# Mutating a nanobody against the twitching motility protein PilT

An arginine projected from a helix of the twitching motility protein PilT into a cluster of polar nanobody side chains. The rest of that helix offered the binder a mixture of hydrophobic and charged surfaces. No experimental measurements entered this work, and all structures and binding effects were computational predictions.

Target sequence: MVQILAGEKGVGKTKRLIAMANEASKEAKGCVVFIDDDNSRMYDLHYSVRFVDTPKFIMESPQVFKGFVCGILSQNNDIEKVYIDGLNYIMEKINNSEFTEFICQLNDISKETETDFTMIISRKQEELPSEIHPYIIS

Starting nanobody: EVQLQASGGGLVQPGGSLRLSCAASGIIVSKVIMSWYRQAPGKQREVVATITSFGQTYYQDSVEGRFTISRDMAKNTVYLQMNSLKPEDTAVYFCNALTVRKGAKEYWGQGTQVTVSS

Structure prediction before any mutation:
């Protein structure tokens, strides 16, 4: 399953994502992964959450990021939940059609690997394509 | 059926205090993530405080040190104690419950108005 926390910067999405990851780590039988480009997040995560730091070159395109995620999943079949922040760099470079395709591709990966993805998108819900609105949570 | 009933809003002067309550039924507040959101006119809804099922708390920077989220297991109720209130805290406040087990499911309460003005 793919889920999106949408909203402008400063509405509390990062701390909500961290709370979700920590909650999941206490209940999950498999591995919980948190992907971000800000290392300070590690200090707020439960020790059982695997933090993955992303250099900026991984965030240059949706294709590179998708390959990165696939690489993570191929190394550990026990990953059941992935929480993603730091996608602003990609979002600045793509239009709504490309964004919709990116979400659809992640949804396909989610189904194939039985992995749940939850990600922050720093845009208002009304600024996002209607096709992705069913994935949005608060 | 899950129901979240928020109450305790009102008009208060700057520097004053209010306590919001969120009574839950159909879920157990100690088994889910509970959050308080607020929305001011013309602004996006924002998370102000969160408590996980394990009791860990998170606060928006602008309210940290002034607001406290807590819960009463016997009453199945979550609270937001709001101290040192500022005009910027004026908003409709909402209670939210979230599960993360098999995909996230969230539930919303109706809002309660908080107005901070002299």
């Amino acid at each position: 399953m793919v889920q999106i926390l949408a909203g402008e910067k400063g509405v509390g999405k990062t701390k909500r994502l961290i709370a979700m990851a920590n909650e999941a780590s206490k209940e999950a039988k498999g591995c919980v992964v948190f992907i971000d480009d800000d290392n300070s997040r590690m200090y707020d995560l439960h020790y059982s959450v695997r933090f993955v730091d992303t250099p900026k070159f991984i965030m240059e395109s949706p294709q590179v990021f998708k390959g990165f995620v696939c690489g993570i999943l191929s190394q550990n079949n026990d990953i059941e939940k992935v929480y993603i922040d730091g996608l602003n760099y990609i979002m600045e470079k793509i239009n709504n059609s490309e964004f919709t395709e990116f979400i659809c591709q992640l949804n396909d990966i989610s189904k194939e690997t039985e992995t749940d993805f939850t990600m922050i998108i720093s845009r208002k819900q009304e600024e996002l394509p209607s096709e992705i609105h069913p994935y949005i949570i608060s | 059926e899950v129901q979240l009933q928020a109450s305790g809003g009102g008009l208060v002067q700057p520097g004053g205090s209010l306590r919001l309550s969120c009574a839950a039924s159909g879920i157990i507040v100690s088994k889910v993530i509970m959050s308080w959101y607020r929305q001011a006119p013309g602004k996006q809804r924002e998370v102000v405080a969160t408590i996980t099922s394990f009791g860990q708390t998170y606060y928006q920077d602008s309210v940290e040190g002034r607001f406290t989220i807590s819960r009463d297991m016997a009453k199945n109720t979550v609270y937001l104690q709001m101290n040192s209130l500022k005009p910027e805290d004026t908003a409709v406040y909402f209670c939210n419950a979230l599960t993360v087990r098999k995909g996230a499911k969230e539930y919303w309460g109706q809002g309660t108005q908080v107005t901070v003005s002299s």

Residues were numbered sequentially along each chain, not by an antibody scheme. In the starting model, the arginine, target R16, formed hydrogen bonds with binder S35, Y37 and N96 and a salt bridge with binder E106. CDR1 and CDR2 lay along the helix, while CDR3 also reached target strand residues Q3 and K81. Each mutant was made from the baseline, the best design at that point, and compared with it.

## K102G

The CDR3 mutation K102G improved the modelled interface. The lysine had made no lasting contact with the target, whereas the glycine formed a backbone hydrogen bond to target K81, although binder Q44 lost its packing against target G7. Glycine may have let the loop turn toward K81, and removing a positive charge near that lysine may also have helped. The mutation was carried forward.

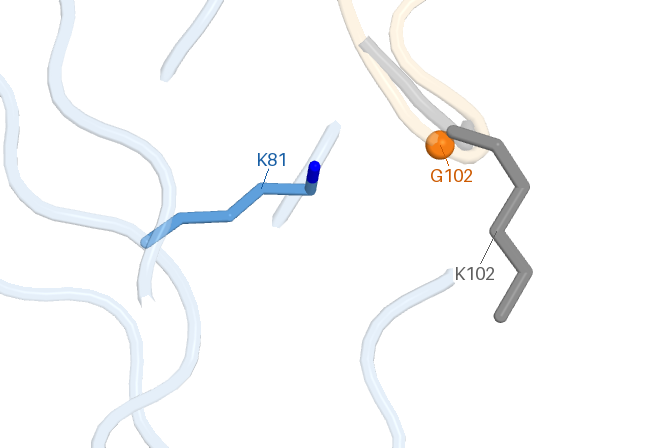
K102G beside target K81, with the old side chain in gray, the new residue in orange and the target in blue. Here and below, any dashes link polar atoms that lie close in one sampled model; the text follows the consensus of the predictions, so the two can differ.

## G103I

With G103I, the mutant scored above the baseline and replaced it. This CDR3 glycine had only grazed target M1, Q3 and D116, while isoleucine packed against M1. A hydrophobic contact with the methionine plausibly outweighed the packing lost between binder Y58 and target K15.

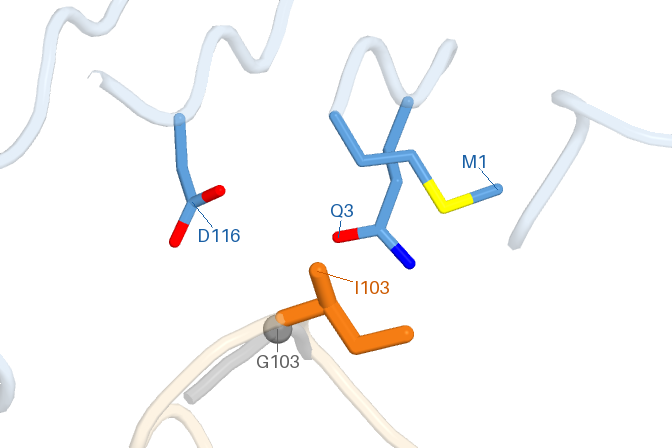
G103I with target M1, Q3 and D116.

## F54L

Predicted binding was reduced by F54L in CDR2. Phenylalanine had rested against target N22 and K26, but leucine reached only K26. The broad ring probably spanned these neighboring turns of the helix better than a smaller, branched side chain could. Binder F54 was retained.

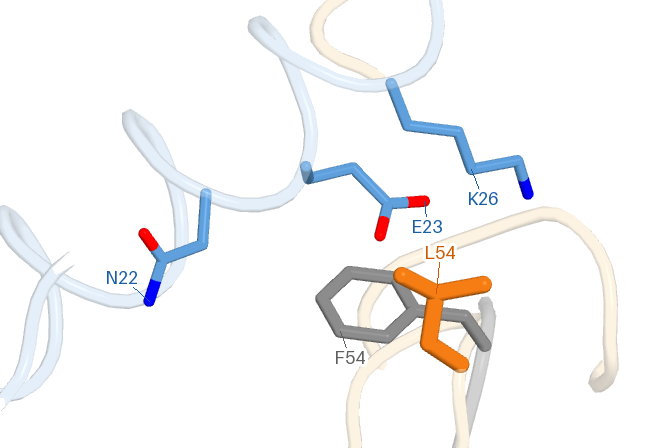
F54L with target N22, E23 and K26.

## Y58I and A104L

Together, Y58I and A104L scored far below the baseline. In CDR2, tyrosine had packed against target I18 and A19 and hydrogen-bonded to N22, whereas isoleucine lay against target K15 and A19. In CDR3, the alanine's backbone hydrogen bond to target Q3 gave way to leucine packing against target Q3 and I137.

Binder Q56 gained hydrogen bonds to target N22 and the backbone of target D44. However, binder V100 and G102 lost their backbone bonds to target K81, and V100 left target A24. Displacement of CDR3 was a plausible cause, though neither mutation was tested alone. Both were dropped.

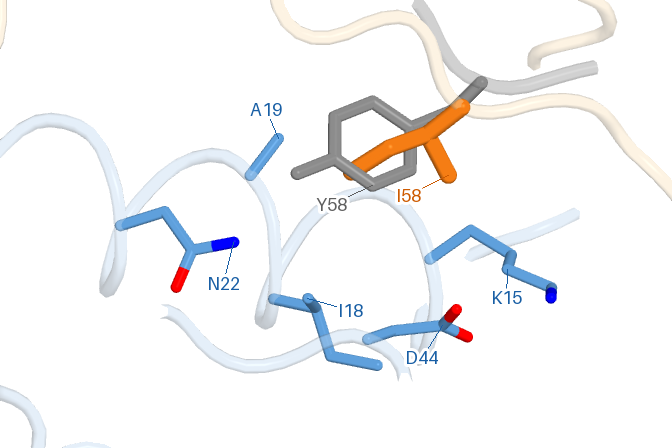
Y58I with target K15, I18, A19, N22 and D44.

## T52I and Y58F

The CDR2 pair T52I and Y58F was superior by the score, and both mutations entered the baseline. Threonine had contacted target A19, and isoleucine extended that packing to target N22. Phenylalanine gave up the tyrosine's hydrogen bond to N22 but kept target I18 and A19 and added K15.

Nearby, binder F54 gained contact with target H46, and binder Q56 hydrogen-bonded to target N22 and the backbone of target D44. Fuller hydrophobic coverage of the helix may have explained the gain, which could not be assigned to either mutation. The same Q56 bonds had appeared in the preceding mutant, so they did not guarantee an improvement.

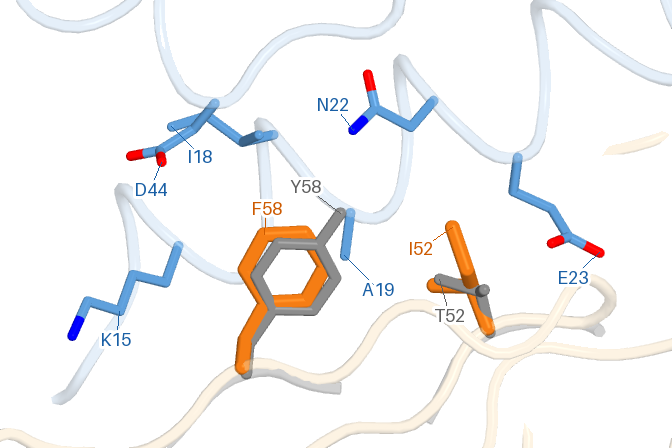
T52I and Y58F with target K15, I18, A19, N22, E23 and D44.

## I33E

The modelled interface deteriorated sharply with I33E in CDR1, and the baseline stood. Isoleucine had packed against target M20 and E23. The mutant could not be placed reliably on the target, so its contacts were unknown. A carboxylate would presumably have been costly to bury against methionine and repelled by the target's glutamate.

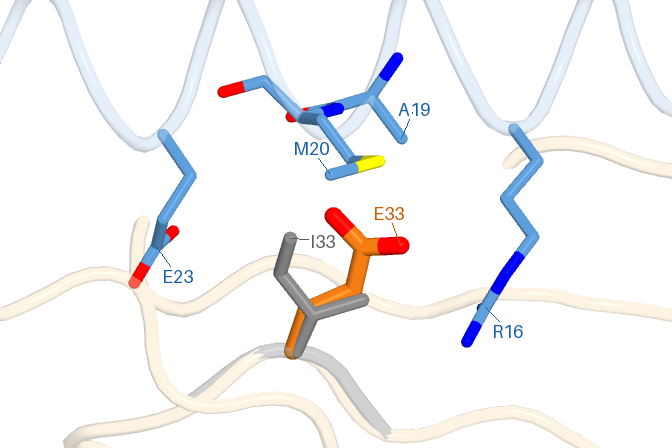
I33E laid onto the earlier design's pose, with target R16, A19, M20 and E23.

## I33W and V100E

Combining I33W with V100E was computed to be highly unfavorable. Both original side chains had covered target M20 and E23, and V100 in CDR3 had also contacted target A24 and bonded through its backbone to target K81. No dependable binding arrangement emerged for the mutant. Tryptophan may have been too bulky, or glutamate ill suited to a partly acidic surface, but their effects could not be separated. Neither was kept.

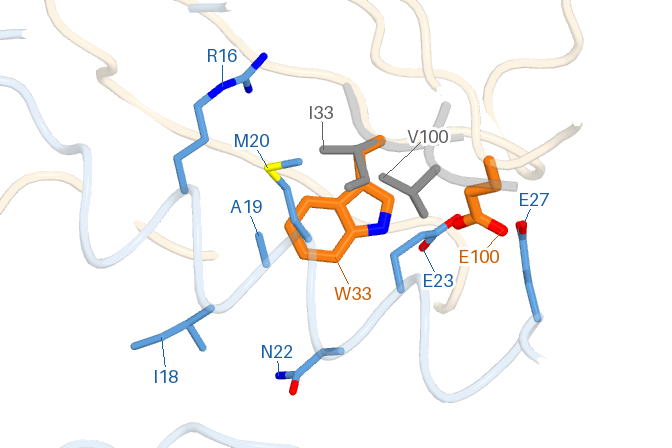
I33W and V100E laid onto the earlier design's pose, with target residues including M20, E23 and E27.

## S35N and A104R

The mutant carrying S35N and A104R was far inferior by the score and was discarded. In the baseline, S35 in CDR1 had only brushed target R16, and the backbone of binder A104 had bonded to target Q3. Neither new residue held a steady contact, and the nanobody adopted a different pose. The larger side chains may not have fitted the earlier arrangement, but the contacts did not reveal which mattered.

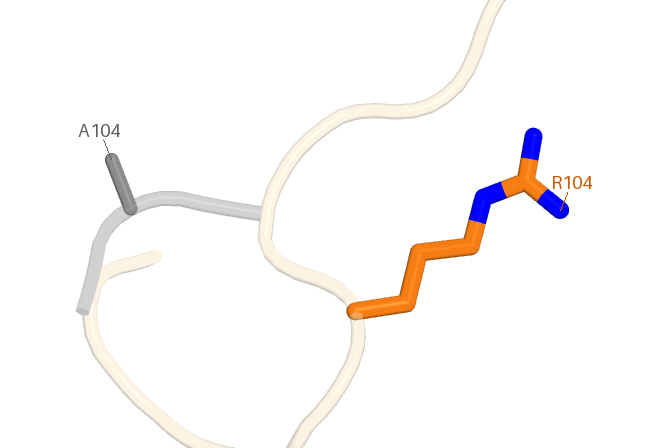
A104R with the old binder laid onto the new pose and no target residue close enough to be drawn.

## V100S

V100S reduced predicted binding. Serine made a hydrogen bond to target E27, but the valine's packing against target M20, E23 and A24 disappeared, along with its backbone bond to target K81. The new polar contact apparently did not compensate for a nonpolar side chain that seated CDR3 against the helix. Valine stayed.

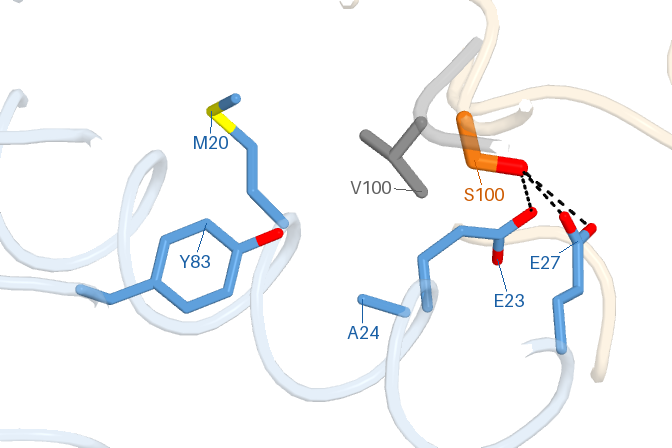
V100S with target M20, E23, A24, E27 and Y83.

## L98F

The CDR3 mutant L98F fell far below the baseline in score and was set aside. Leucine had contacted target M20, and phenylalanine reached target R16 and I137 as well. Yet the backbone hydrogen bonds from binder G102 to target K81 and from binder A104 to target Q3 were lost. The ring probably gained its extra packing by pushing the rest of the loop out of position.

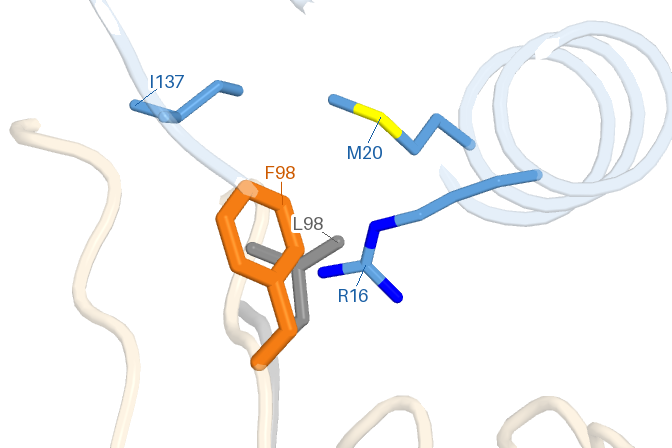
L98F with target R16, M20 and I137.

## N96H

The mutation N96H in CDR3 was computed to be unfavorable and was not kept. Asparagine had hydrogen-bonded to target R16, whereas histidine made only glancing contact with target R16 and S138. Binder E106 also lost its salt bridge to the arginine, suggesting that the larger ring disturbed the surrounding polar network.

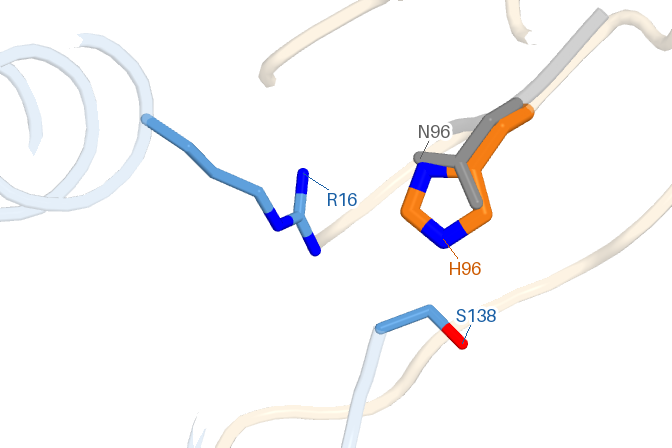
N96H with target R16 and S138.

## A104Q

A104Q scored below the baseline. Glutamine packed against target Q3 and hydrogen-bonded to it, replacing the alanine's backbone bond. Meanwhile, binder V100 lost its packing against target M20 and A24 and its backbone bond to target K81. A longer side chain seemed to gain local contact at the expense of the loop's overall fit, and alanine remained.

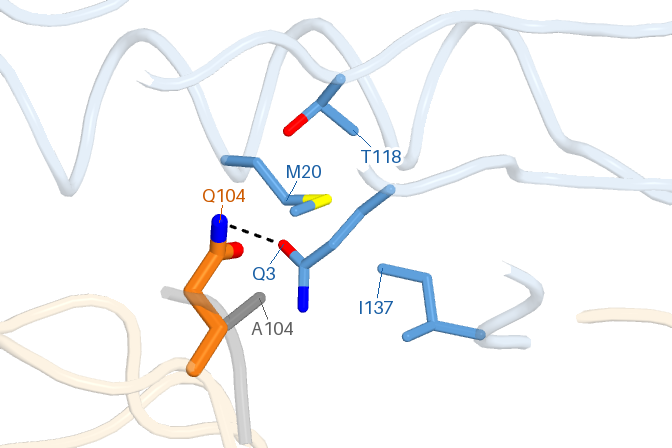
A104Q with target Q3, M20, T118 and I137.

## S53A

With S53A in CDR2, the modelled interface deteriorated. Serine had hydrogen-bonded to target E23 through both its backbone and its side chain, and alanine preserved only the backbone bond. This pointed to a useful pairing between the hydroxyl and the target's carboxylate. The baseline kept serine.

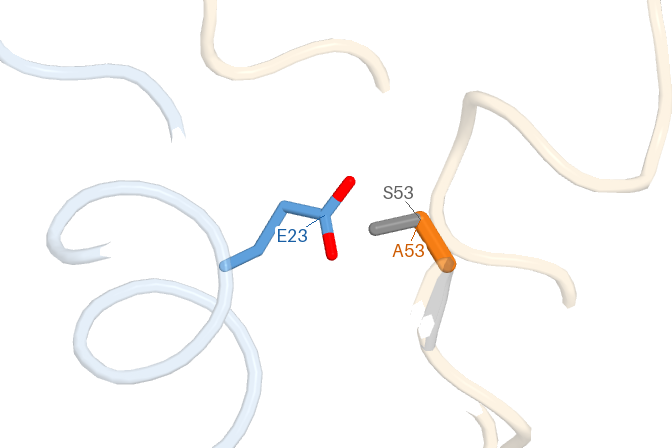
S53A with target E23.

## V32L and I52V

Predicted binding was essentially unchanged by V32L and I52V, and the baseline stayed as it was. Binder position 32 in CDR1 only skimmed target E23 with either side chain. At binder position 52, valine kept contact with target A19 but lost N22. That contact may have been worth little, unless the mutations offset each other.

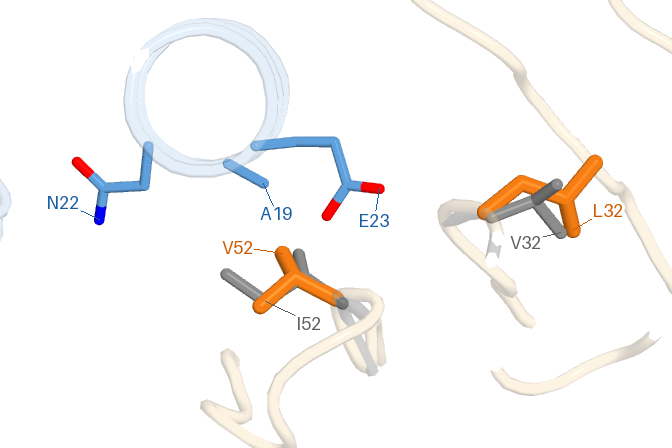
V32L and I52V with target A19, N22 and E23.

## F54H and F58L

The pair F54H and F58L was inferior by the score and was not adopted. Histidine retained target K26 but lost the phenylalanine's contacts with target N22 and H46. Leucine kept target K15, I18 and A19 and added D44, while binder framework residue D61 lost its salt bridge to target K15. The narrower contact at position 54 resembled that of F54L, although either mutation could have contributed.

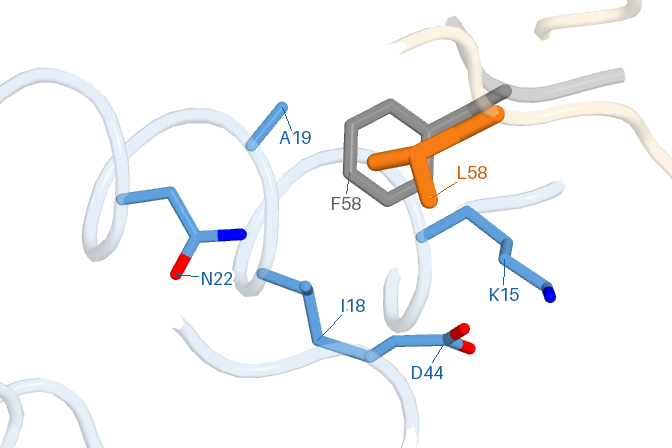
F58L with target K15, I18, A19, N22 and D44.

## F54L and A104D

F54L combined with A104D reduced predicted binding, and neither was carried forward. Leucine again reached only target K26, losing N22 and H46. Aspartate replaced the alanine's backbone bond with packing and a hydrogen bond to target Q3, plus a salt bridge to target K81. Binder S53 gained a hydrogen bond to target K26, but binder V100 lost its backbone bond to K81. Because F54L had been unfavorable alone on an earlier baseline, the aspartate's own effect remained uncertain.

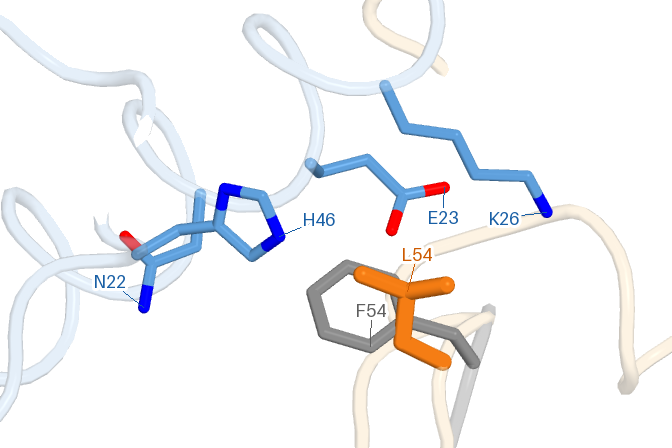
F54L with target N22, E23, K26 and H46.

## The final design

The best design carried T52I, Y58F, K102G and G103I. It scored far above the starting nanobody, and its interface was predicted with confidence.

Final sequence: EVQLQASGGGLVQPGGSLRLSCAASGIIVSKVIMSWYRQAPGKQREVVATIISFGQTFYQDSVEGRFTISRDMAKNTVYLQMNSLKPEDTAVYFCNALTVRGIAKEYWGQGTQVTVSS

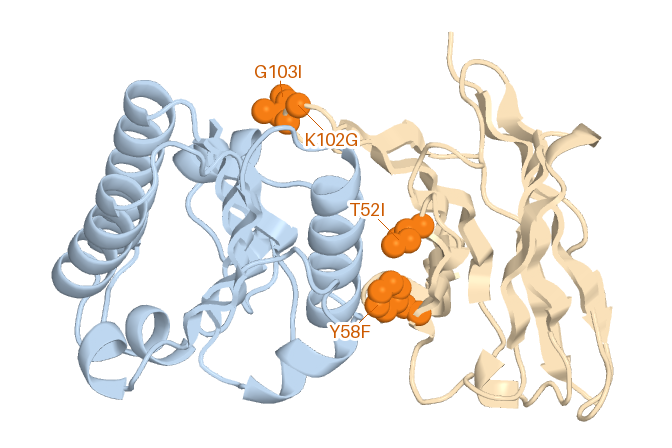
The whole final complex, with the target in pale blue, the binder in pale orange and the side chains that differ from the start as orange spheres.

## What the predictions favored against PilT

Along the target helix, the predictions favored hydrophobic side chains of fitting size. Binder I33, L98 and V100 covered target M20, and mutants that brought charge, polarity or aromatic bulk to these positions scored lower. In CDR2, the favored combination was isoleucine at 52, with valine apparently tolerated, and phenylalanine at 54 and 58, together covering the target from K15 to K26.

Charged target residues were best served by closely fitted polar partners: binder Y37, N96 and E106 around target R16, the hydroxyl of binder S53 at target E23, and binder D61 at target K15.

In CDR3, the models favored glycine at 102, isoleucine at 103 against target M1, and a small alanine at 104, with backbone hydrogen bonds to target K81 and Q3. They argued against enlarging binder positions 96, 98 or 104, and especially against adding side-chain contacts at the cost of those backbone bonds.